The target was an ANR family transcriptional regulator from Vibrio.

Target sequence: MINQESPRYQSRAESARKQEINGQFELAFVSWSAAAESALCGQNRHWAQARADHCRAKIATQRRAQEMQEVVHV

Starting antibody Fv: VH: QVQLVQSGAEVKKPGASVKVSCKASGYSINDFLIHWVRQAPGQRLEWMGWILPILGIIKYSQKFQGRVTITRDTSASTAYMELSSLRSEDTAVYYCAGNNNPLLALLGMKYWGQGTLVTVSS VL: DIQMTQSPSTLSASVGDRVTITCRASQSIGFDLAWYQQKPGKAPKLLIYDASSLQSGVPSRFSGSGSGTEFTLTISSLQPDDFATYYCQQGNYNSSTFGQGTKVEIK

Structure prediction before any mutation:
Amino acid sequence: MINQESPRYQSRAESARKQEINGQFELAFVSWSAAAESALCGQNRHWAQARADHCRAKIATQRRAQEMQEVVHV
Amino acid sequence: QVQLVQSGAEVKKPGASVKVSCKASGYSINDFLIHWVRQAPGQRLEWMGWILPILGIIKYSQKFQGRVTITRDTSASTAYMELSSLRSEDTAVYYCAGNNNPLLALLGMKYWGQGTLVTVSS
Amino acid sequence: DIQMTQSPSTLSASVGDRVTITCRASQSIGFDLAWYQQKPGKAPKLLIYDASSLQSGVPSRFSGSGSGTEFTLTISSLQPDDFATYYCQQGNYNSSTFGQGTKVEIK
Repeated sequence: MINQESPRYQSRAESARKQEINGQFELAFVSWSAAAESALCGQNRHWAQARADHCRAKIATQRRAQEMQEVVHV
Repeated sequence: QVQLVQSGAEVKKPGASVKVSCKASGYSINDFLIHWVRQAPGQRLEWMGWILPILGIIKYSQKFQGRVTITRDTSASTAYMELSSLRSEDTAVYYCAGNNNPLLALLGMKYWGQGTLVTVSS
Repeated sequence: DIQMTQSPSTLSASVGDRVTITCRASQSIGFDLAWYQQKPGKAPKLLIYDASSLQSGVPSRFSGSGSGTEFTLTISSLQPDDFATYYCQQGNYNSSTFGQGTKVEIK
């Protein structure tokens, strides 16, 4: 047997990947965080945590870019 | 023990707005993801939106987009839901509900407020 | 939005019966499904989260199963306290929806 990871992790990580690719970083942050809690494998937990942190940084970048766009349009 | 305590019942005229509060008793609201759910008499539960207060992430139901505003006041440990342009069909019990594990928040609504009856009548 | 369809809408049963309620999602939701019990005048009570995980304090006669698009709540031996309305809820992080409910009534 080489099956080491939960179906819940796989489902949540798949959703998080799709959300991240589509630029939906707020949703992806929540999905990666839930994936990390569902992980049985420590490597997968650390990966999902790192992706969640990446998404949180992207949220901050998006908010700054929106603020800059609003200033330009005023 | 977690308690979500809501503001009292409201009677409103059509066209008005209502703002319902939800206080996390003895806890910071930042410890939760908070949903807003309503139930008209004899009808199903209807999800309105959620807020993750610690990061200010908010999602609205498509049905209520444009009429609902969800906010929080961290210093008061309180979340708010405001519904504008009220109609008679908005008569319902409004609930806040949450989970004190925000990383698992969408897996279930573990704690429920007592409900706030909002009546919209002419 | 993901539509959640419960069946049946109403179910008549006797104490001791095995009761099964089905919930179907219009698209795959993985394991992101919860079950609630609601009695008149009360807030809903969480029974099952994550499709099959029993919430603390909920009797073991309640169980949940399924993944993807089809989910089942089972009460192995119905008790007087179990006559209530039951709702499924999908917990997609983009949105959430409830089924229309199943009222379990005394036969």

All structures and binding outcomes described here were computational predictions, not measurements.

The first step was H:N101F (H: and L: mark the antibody's heavy and light chains, target residues have no prefix, and each chain is numbered sequentially). The asparagine, in CDR-H3, had hydrogen-bonded to E37. The predicted outcome, relative to the start, was a gain. Phenylalanine packed against F29 and S33, which probably outweighed losing that bond and some packing elsewhere. This variant became the parent sequence.

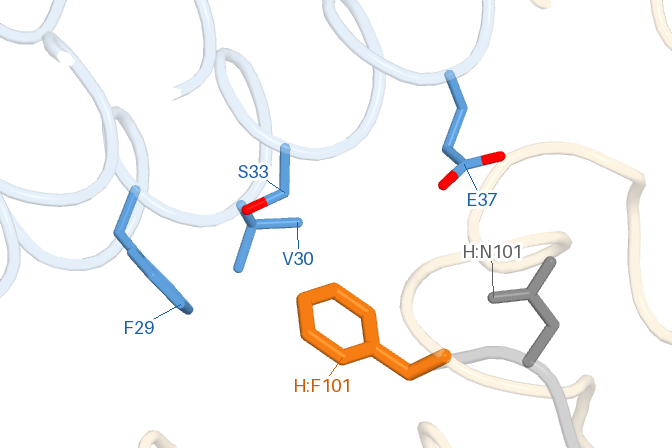
H:N101F, with the old side chain gray, the new one orange, and target residues F29, V30, S33 and E37 blue. Here and below, any dashes link polar atoms that lie close in one sampled model; only those that persist from model to model count as bonds in the text.

Step 2 combined H:L55I, H:K59R, L:G30N and L:S52H. In CDR-H2, H:L55 had packed against F29 and R56, with a backbone hydrogen bond to R63; the others had grazed L27, S11 and R8, respectively. Modelling showed no real change, and the parent sequence stayed. The similarly hydrophobic isoleucine kept leucine's contacts, while the other three residues engaged their partners more firmly without net benefit.

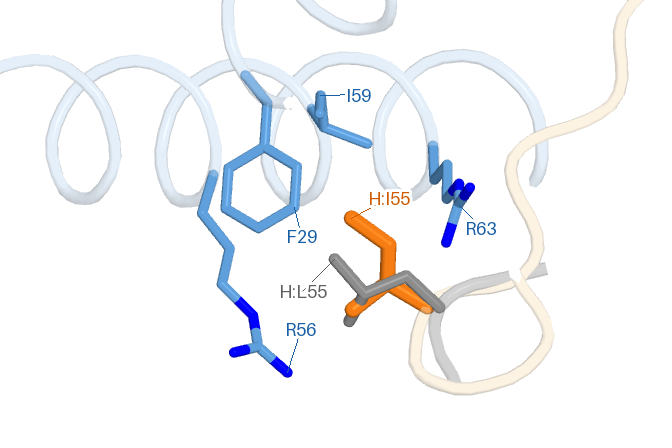
H:L55I beside target residues F29, R56, I59 and R63.

Step 3, H:I57Q, replaced a CDR-H2 residue resting on E26 and F29. The variant was predicted to bind far worse. It could not be placed reliably on the target, suggesting that a polar amide was a poor substitute for hydrocarbon beside F29.

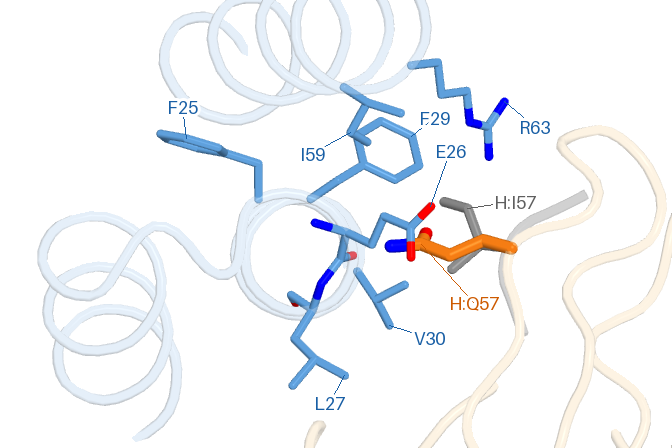
H:I57Q laid onto the earlier pose, near target residues E26, F29 and V30.

Step 4 paired H:A105L with L:N94L. The alanine had lacked a stable contact, and the CDR-L3 asparagine had lain against L27. Introducing both raised predicted affinity, and the pair entered the parent sequence. H:L105 packed against E37 and S38, while L:L94 brushed S15, Q19 and S31. H:P102 also settled against E37, and L:Y93 against S31. Broader packing may have helped, but this step alone could not apportion credit.

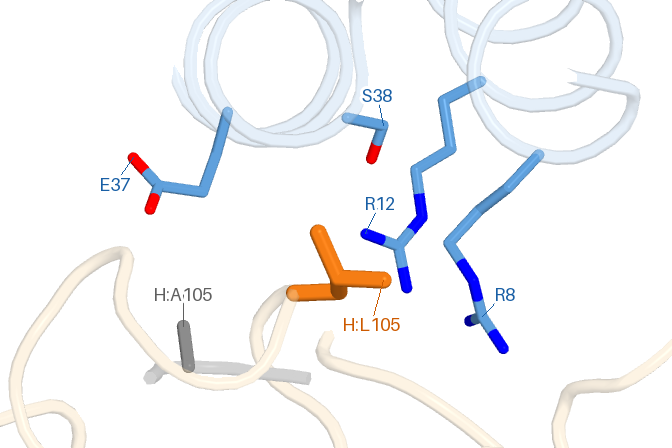
H:A105L near target residues E37 and S38, with the old binder laid onto the new pose.

Step 5 introduced H:L55Q, H:F101D, H:P102R and L:D32V. The heavy-chain residues had covered F29, R56, S33 and E37, and L:D32 in CDR-L1 had formed salt bridges with R8 and R12. Predicted engagement was severely impaired. No dependable binding geometry emerged, plausibly because nonpolar packing and charge pairing were removed together.

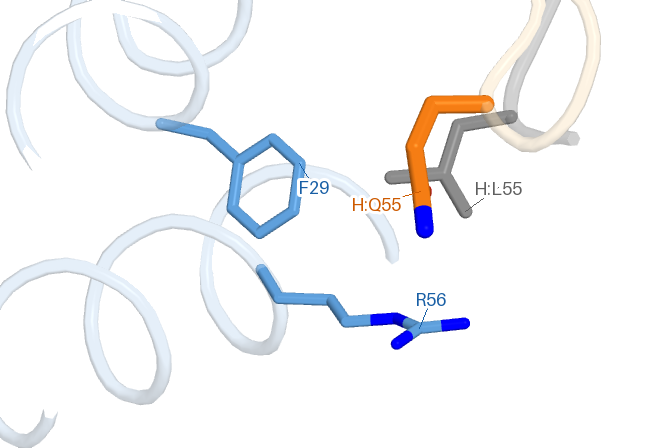
H:L55Q laid onto the earlier pose, beside target residues F29 and R56.

Step 6 comprised H:L52T, H:L55D, H:P102F and H:L107D. H:L52 and H:L55 had both contacted F29, the proline had met E37, and H:L107 had skimmed R8 and R12. The computed outcome was a large loss. The complex was too uncertain to interpret, although replacing two leucines around F29 with polar residues was a possible cause.

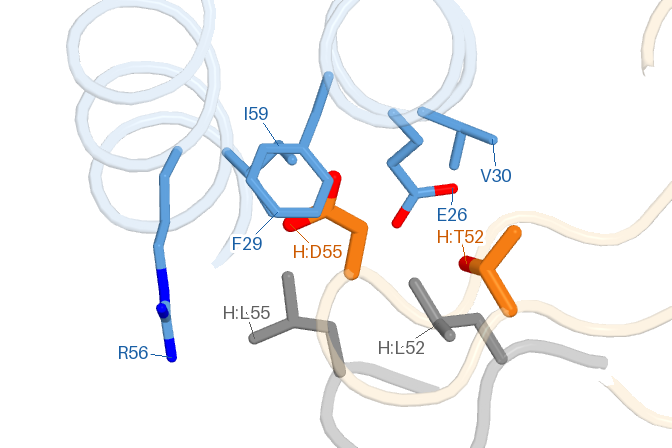
H:L55D and H:L52T laid onto the earlier pose, around target residues F29, V30 and R56.

Step 7 made the reversion L:L94N, removing a leucine only lightly in touch with S15, Q19 and S31. The prediction was a steep regression from the parent sequence. Asparagine just reached L27, and H:P102 lost its packing with E37. Leucine therefore mattered, though its own faint contacts did not explain why.

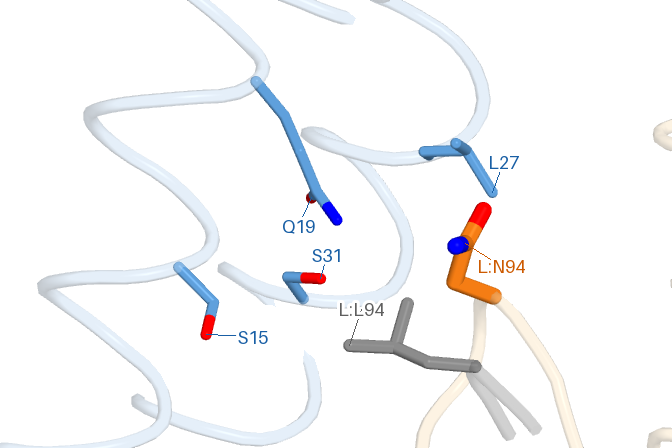
L:L94N among target residues S15, Q19, L27 and S31.

Step 8 tested H:P102R alone, where proline had pressed against E37. This variant was expected to bind much more weakly. Despite its opposite charge, arginine scarcely met E37 and formed no salt bridge. Proline's compact, rigid ring may have held the loop in a better shape.

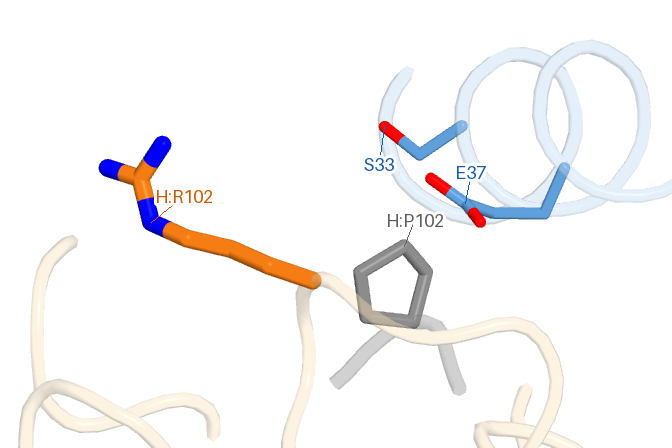
H:P102R beside target residues S33 and E37.

Step 9, L:D32S, replaced the aspartate that bridged R8 and R12. The mutation lowered predicted affinity. Serine made no lasting contact, presumably because a short, neutral side chain could not hold two arginines as a carboxylate had.

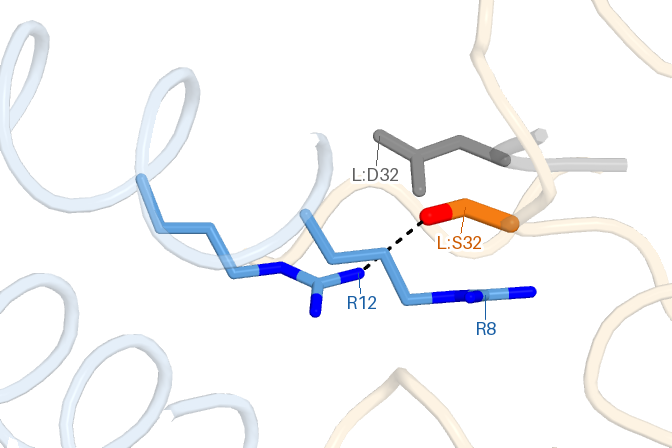
L:D32S with target residues R8 and R12.

Step 10 brought together H:L105I, L:D32E, L:D50E and L:Y93V. The leucine had contacted E37 and S38, both aspartates had paired with R8 (L:D32 also with R12), and the tyrosine had covered V30, S31 and A34. Modelled engagement was preserved, and the parent sequence stood. H:I105 lost contact and L:V93 kept only V30, while H:P102 gained S33. L:E32 bridged to R12 and L:E50 to both arginines, suggesting that charge mattered more there than length.

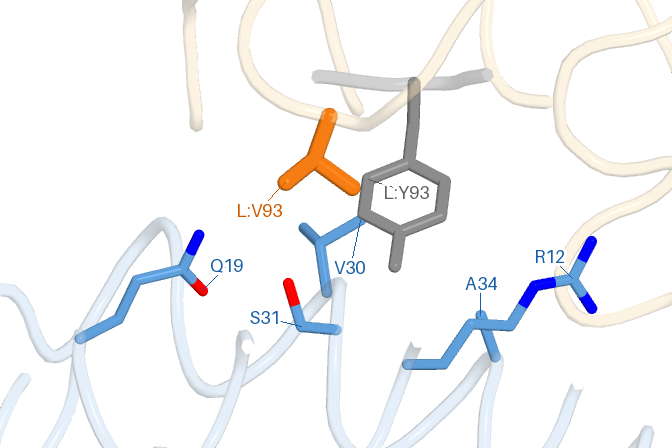
L:Y93V near target residues V30, S31 and A34.

Step 11 joined H:L55V, at the contact with F29, R56 and R63, to L:N92R, where asparagine had grazed R12. The predicted result was a major loss. No trustworthy arrangement was found. Valine may have been too short, or the new arginine may have repelled R12.

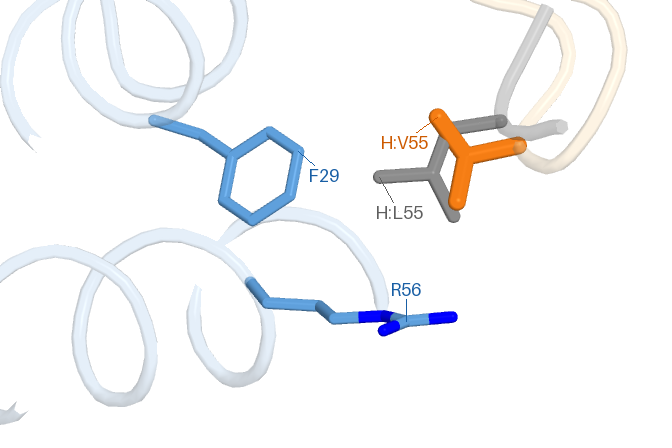
H:L55V laid onto the earlier pose, beside target residues F29 and R56.

Step 12, L:G30L with L:G91Y, replaced two glycines that had no consistent target contact. The calculation indicated little change, so neither was retained. Leucine packed against P7, tyrosine brushed R12, and L:N92 gained a backbone hydrogen bond to R12. However, L:Y93 lost its packing against V30, S31 and A34, perhaps cancelling those additions.

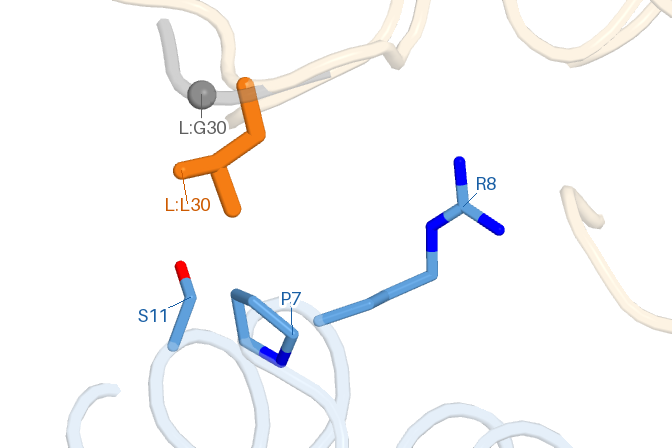
L:G30L near target residues P7, R8 and S11.

Step 13 combined H:G56D, H:L103E, L:F31D and L:G91Y. The first three positions had made glancing contacts with R63, E37 and R8, respectively, and the fourth none that persisted. The variant was predicted to bind better and became the parent sequence. H:D56 made a backbone hydrogen bond to R63, and L:D31 made both a backbone hydrogen bond and a salt bridge to R8. H:E103 and L:Y91 remained marginal, while L:L94 gained V30 and L:Y93 again lost its packing. Acids near arginines offered a likely explanation, though no mutation was isolated.

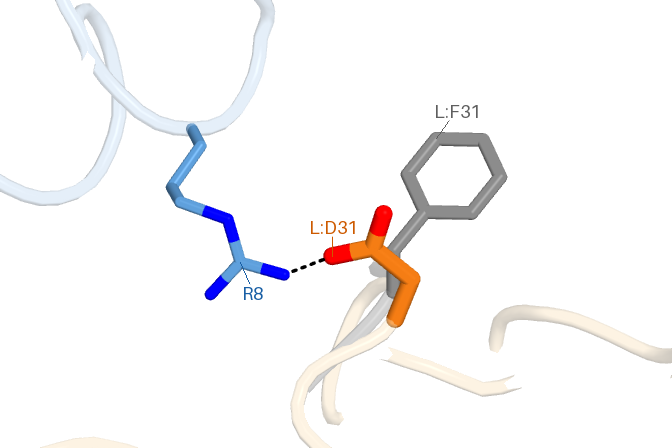
L:F31D beside target residue R8.

Step 14 introduced H:P102R, H:L104G, L:G30L and L:Y93V. The proline had rested on E37 and the leucine on S33 and A34; the light-chain pair had made little contact. Together these mutations reduced computed affinity. Arginine had no stable partner, glycine only skimmed E37, H:F101 lost its packing, and L:D31 lost its backbone bond. New backbone hydrogen bonds from H:L105 and H:L106 to E37 apparently failed to compensate.

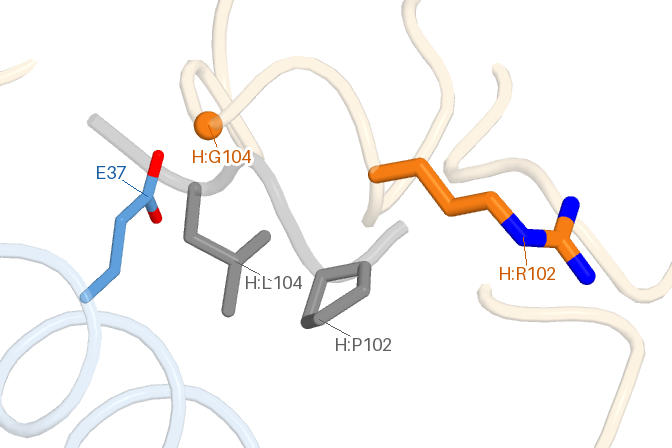
H:L104G and H:P102R near target residue E37, with the old binder laid onto the new pose.

Step 15 paired H:L52A with H:F101W. Both original residues had contacted F29, and the phenylalanine also S33. Engagement was predicted to suffer. Alanine fell out of contact and tryptophan lay against V30 and S33, so reduced coverage of F29 was the probable cost.

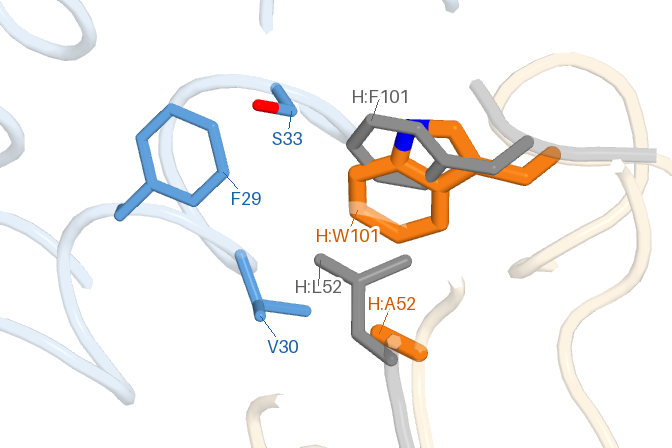
H:F101W and H:L52A with target residues F29, V30 and S33.

Step 16 comprised H:L55W, H:D56S, H:I57V and L:Y91M. The three CDR-H2 residues had engaged E26, F29, V30, R56 and R63, while the tyrosine had grazed R8. The modelled outcome was a large loss. The binder had no reliable placement, perhaps because this closely fitted loop could not accommodate the altered side-chain sizes.

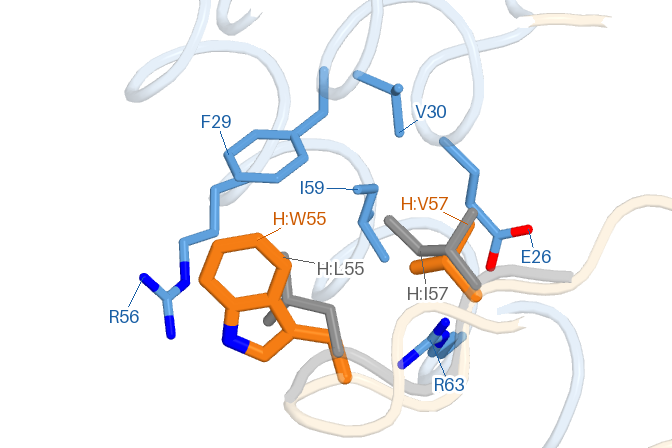
H:L55W and H:I57V laid onto the earlier pose, near target residues E26, F29 and R56.

Step 17 made H:L104P, H:L105Y, L:D32N and L:Y91M. H:L104 had covered S33 and A34, L:D32 had bridged R8 and R12, L:Y91 had brushed R8, and H:L105 by now lacked a stable contact. The prediction was a regression from the parent sequence. Proline met E37 and made a backbone hydrogen bond to R12, but L:N32 offered only a hydrogen bond to R8, and L:D31 and L:L94 also lost interactions. The missing salt bridges probably contributed, as with L:D32S.

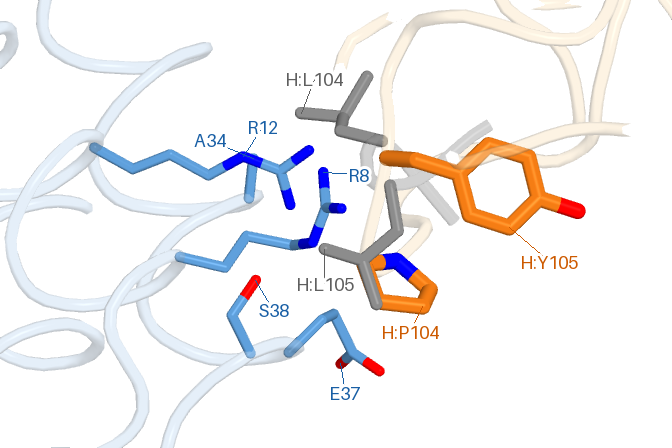
H:L104P and H:L105Y near target residues R12, A34 and E37, with the old binder laid onto the new pose.

Step 18 combined H:L55F, H:I57N, H:L105E and L:D32N. The first two positions had flanked F29, the third had no steady partner, and the fourth had paired with R8 and R12. The variant was expected to bind far worse. Its contacts could not be assigned, but it repeated two kinds of change that had been costly alone: making H:I57 polar and neutralizing L:D32.

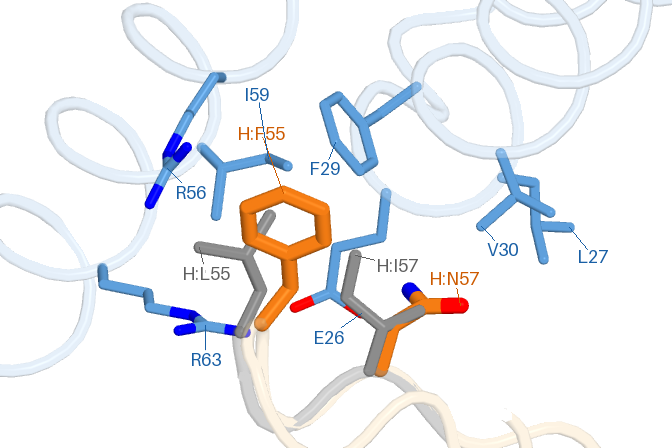
H:L55F and H:I57N laid onto the earlier pose, near target residues E26, F29 and R56.

The best design came from step 13 and was predicted to bind far better than the start. It carried H:G56D, H:N101F, H:L103E, H:A105L, L:F31D, L:G91Y and L:N94L.

Final sequence: VH: QVQLVQSGAEVKKPGASVKVSCKASGYSINDFLIHWVRQAPGQRLEWMGWILPILDIIKYSQKFQGRVTITRDTSASTAYMELSSLRSEDTAVYYCAGNNFPELLLLGMKYWGQGTLVTVSS VL: DIQMTQSPSTLSASVGDRVTITCRASQSIGDDLAWYQQKPGKAPKLLIYDASSLQSGVPSRFSGSGSGTEFTLTISSLQPDDFATYYCQQYNYLSSTFGQGTKVEIK

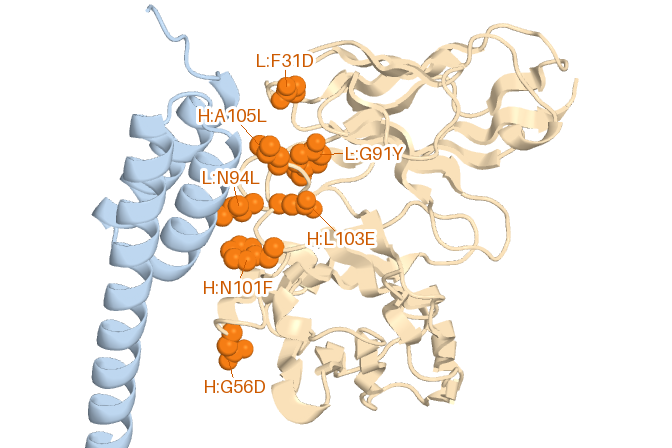
The final complex, with the target pale blue, the binder pale orange and side chains differing from the start as orange spheres.

The predictions favored a closely fitted hydrophobic surface over the target's helical stretch from E26 to E37. H:L52, H:L55, H:I57 and H:F101 surrounded F29, H:W50 and L:L94 covered L27 and V30, H:L104 lay against S33 and A34, and H:P102 met E37. Single mutations directly supported H:I57, H:F101, H:P102 and L:L94. At H:L55, only the variant containing isoleucine held level, although every replacement there came with other mutations.

They also favored acidic side chains facing the target's arginines: L:D31, L:D32 and L:D50 around R8 and R12, and less certainly H:D56 near R63. Glutamate appeared acceptable in place of L:D32 and L:D50. The changes to avoid were making the residues around F29 polar or markedly different in size, removing the charge at L:D32, returning L:L94 to asparagine, and exchanging H:P102 for arginine, however complementary it looked to E37.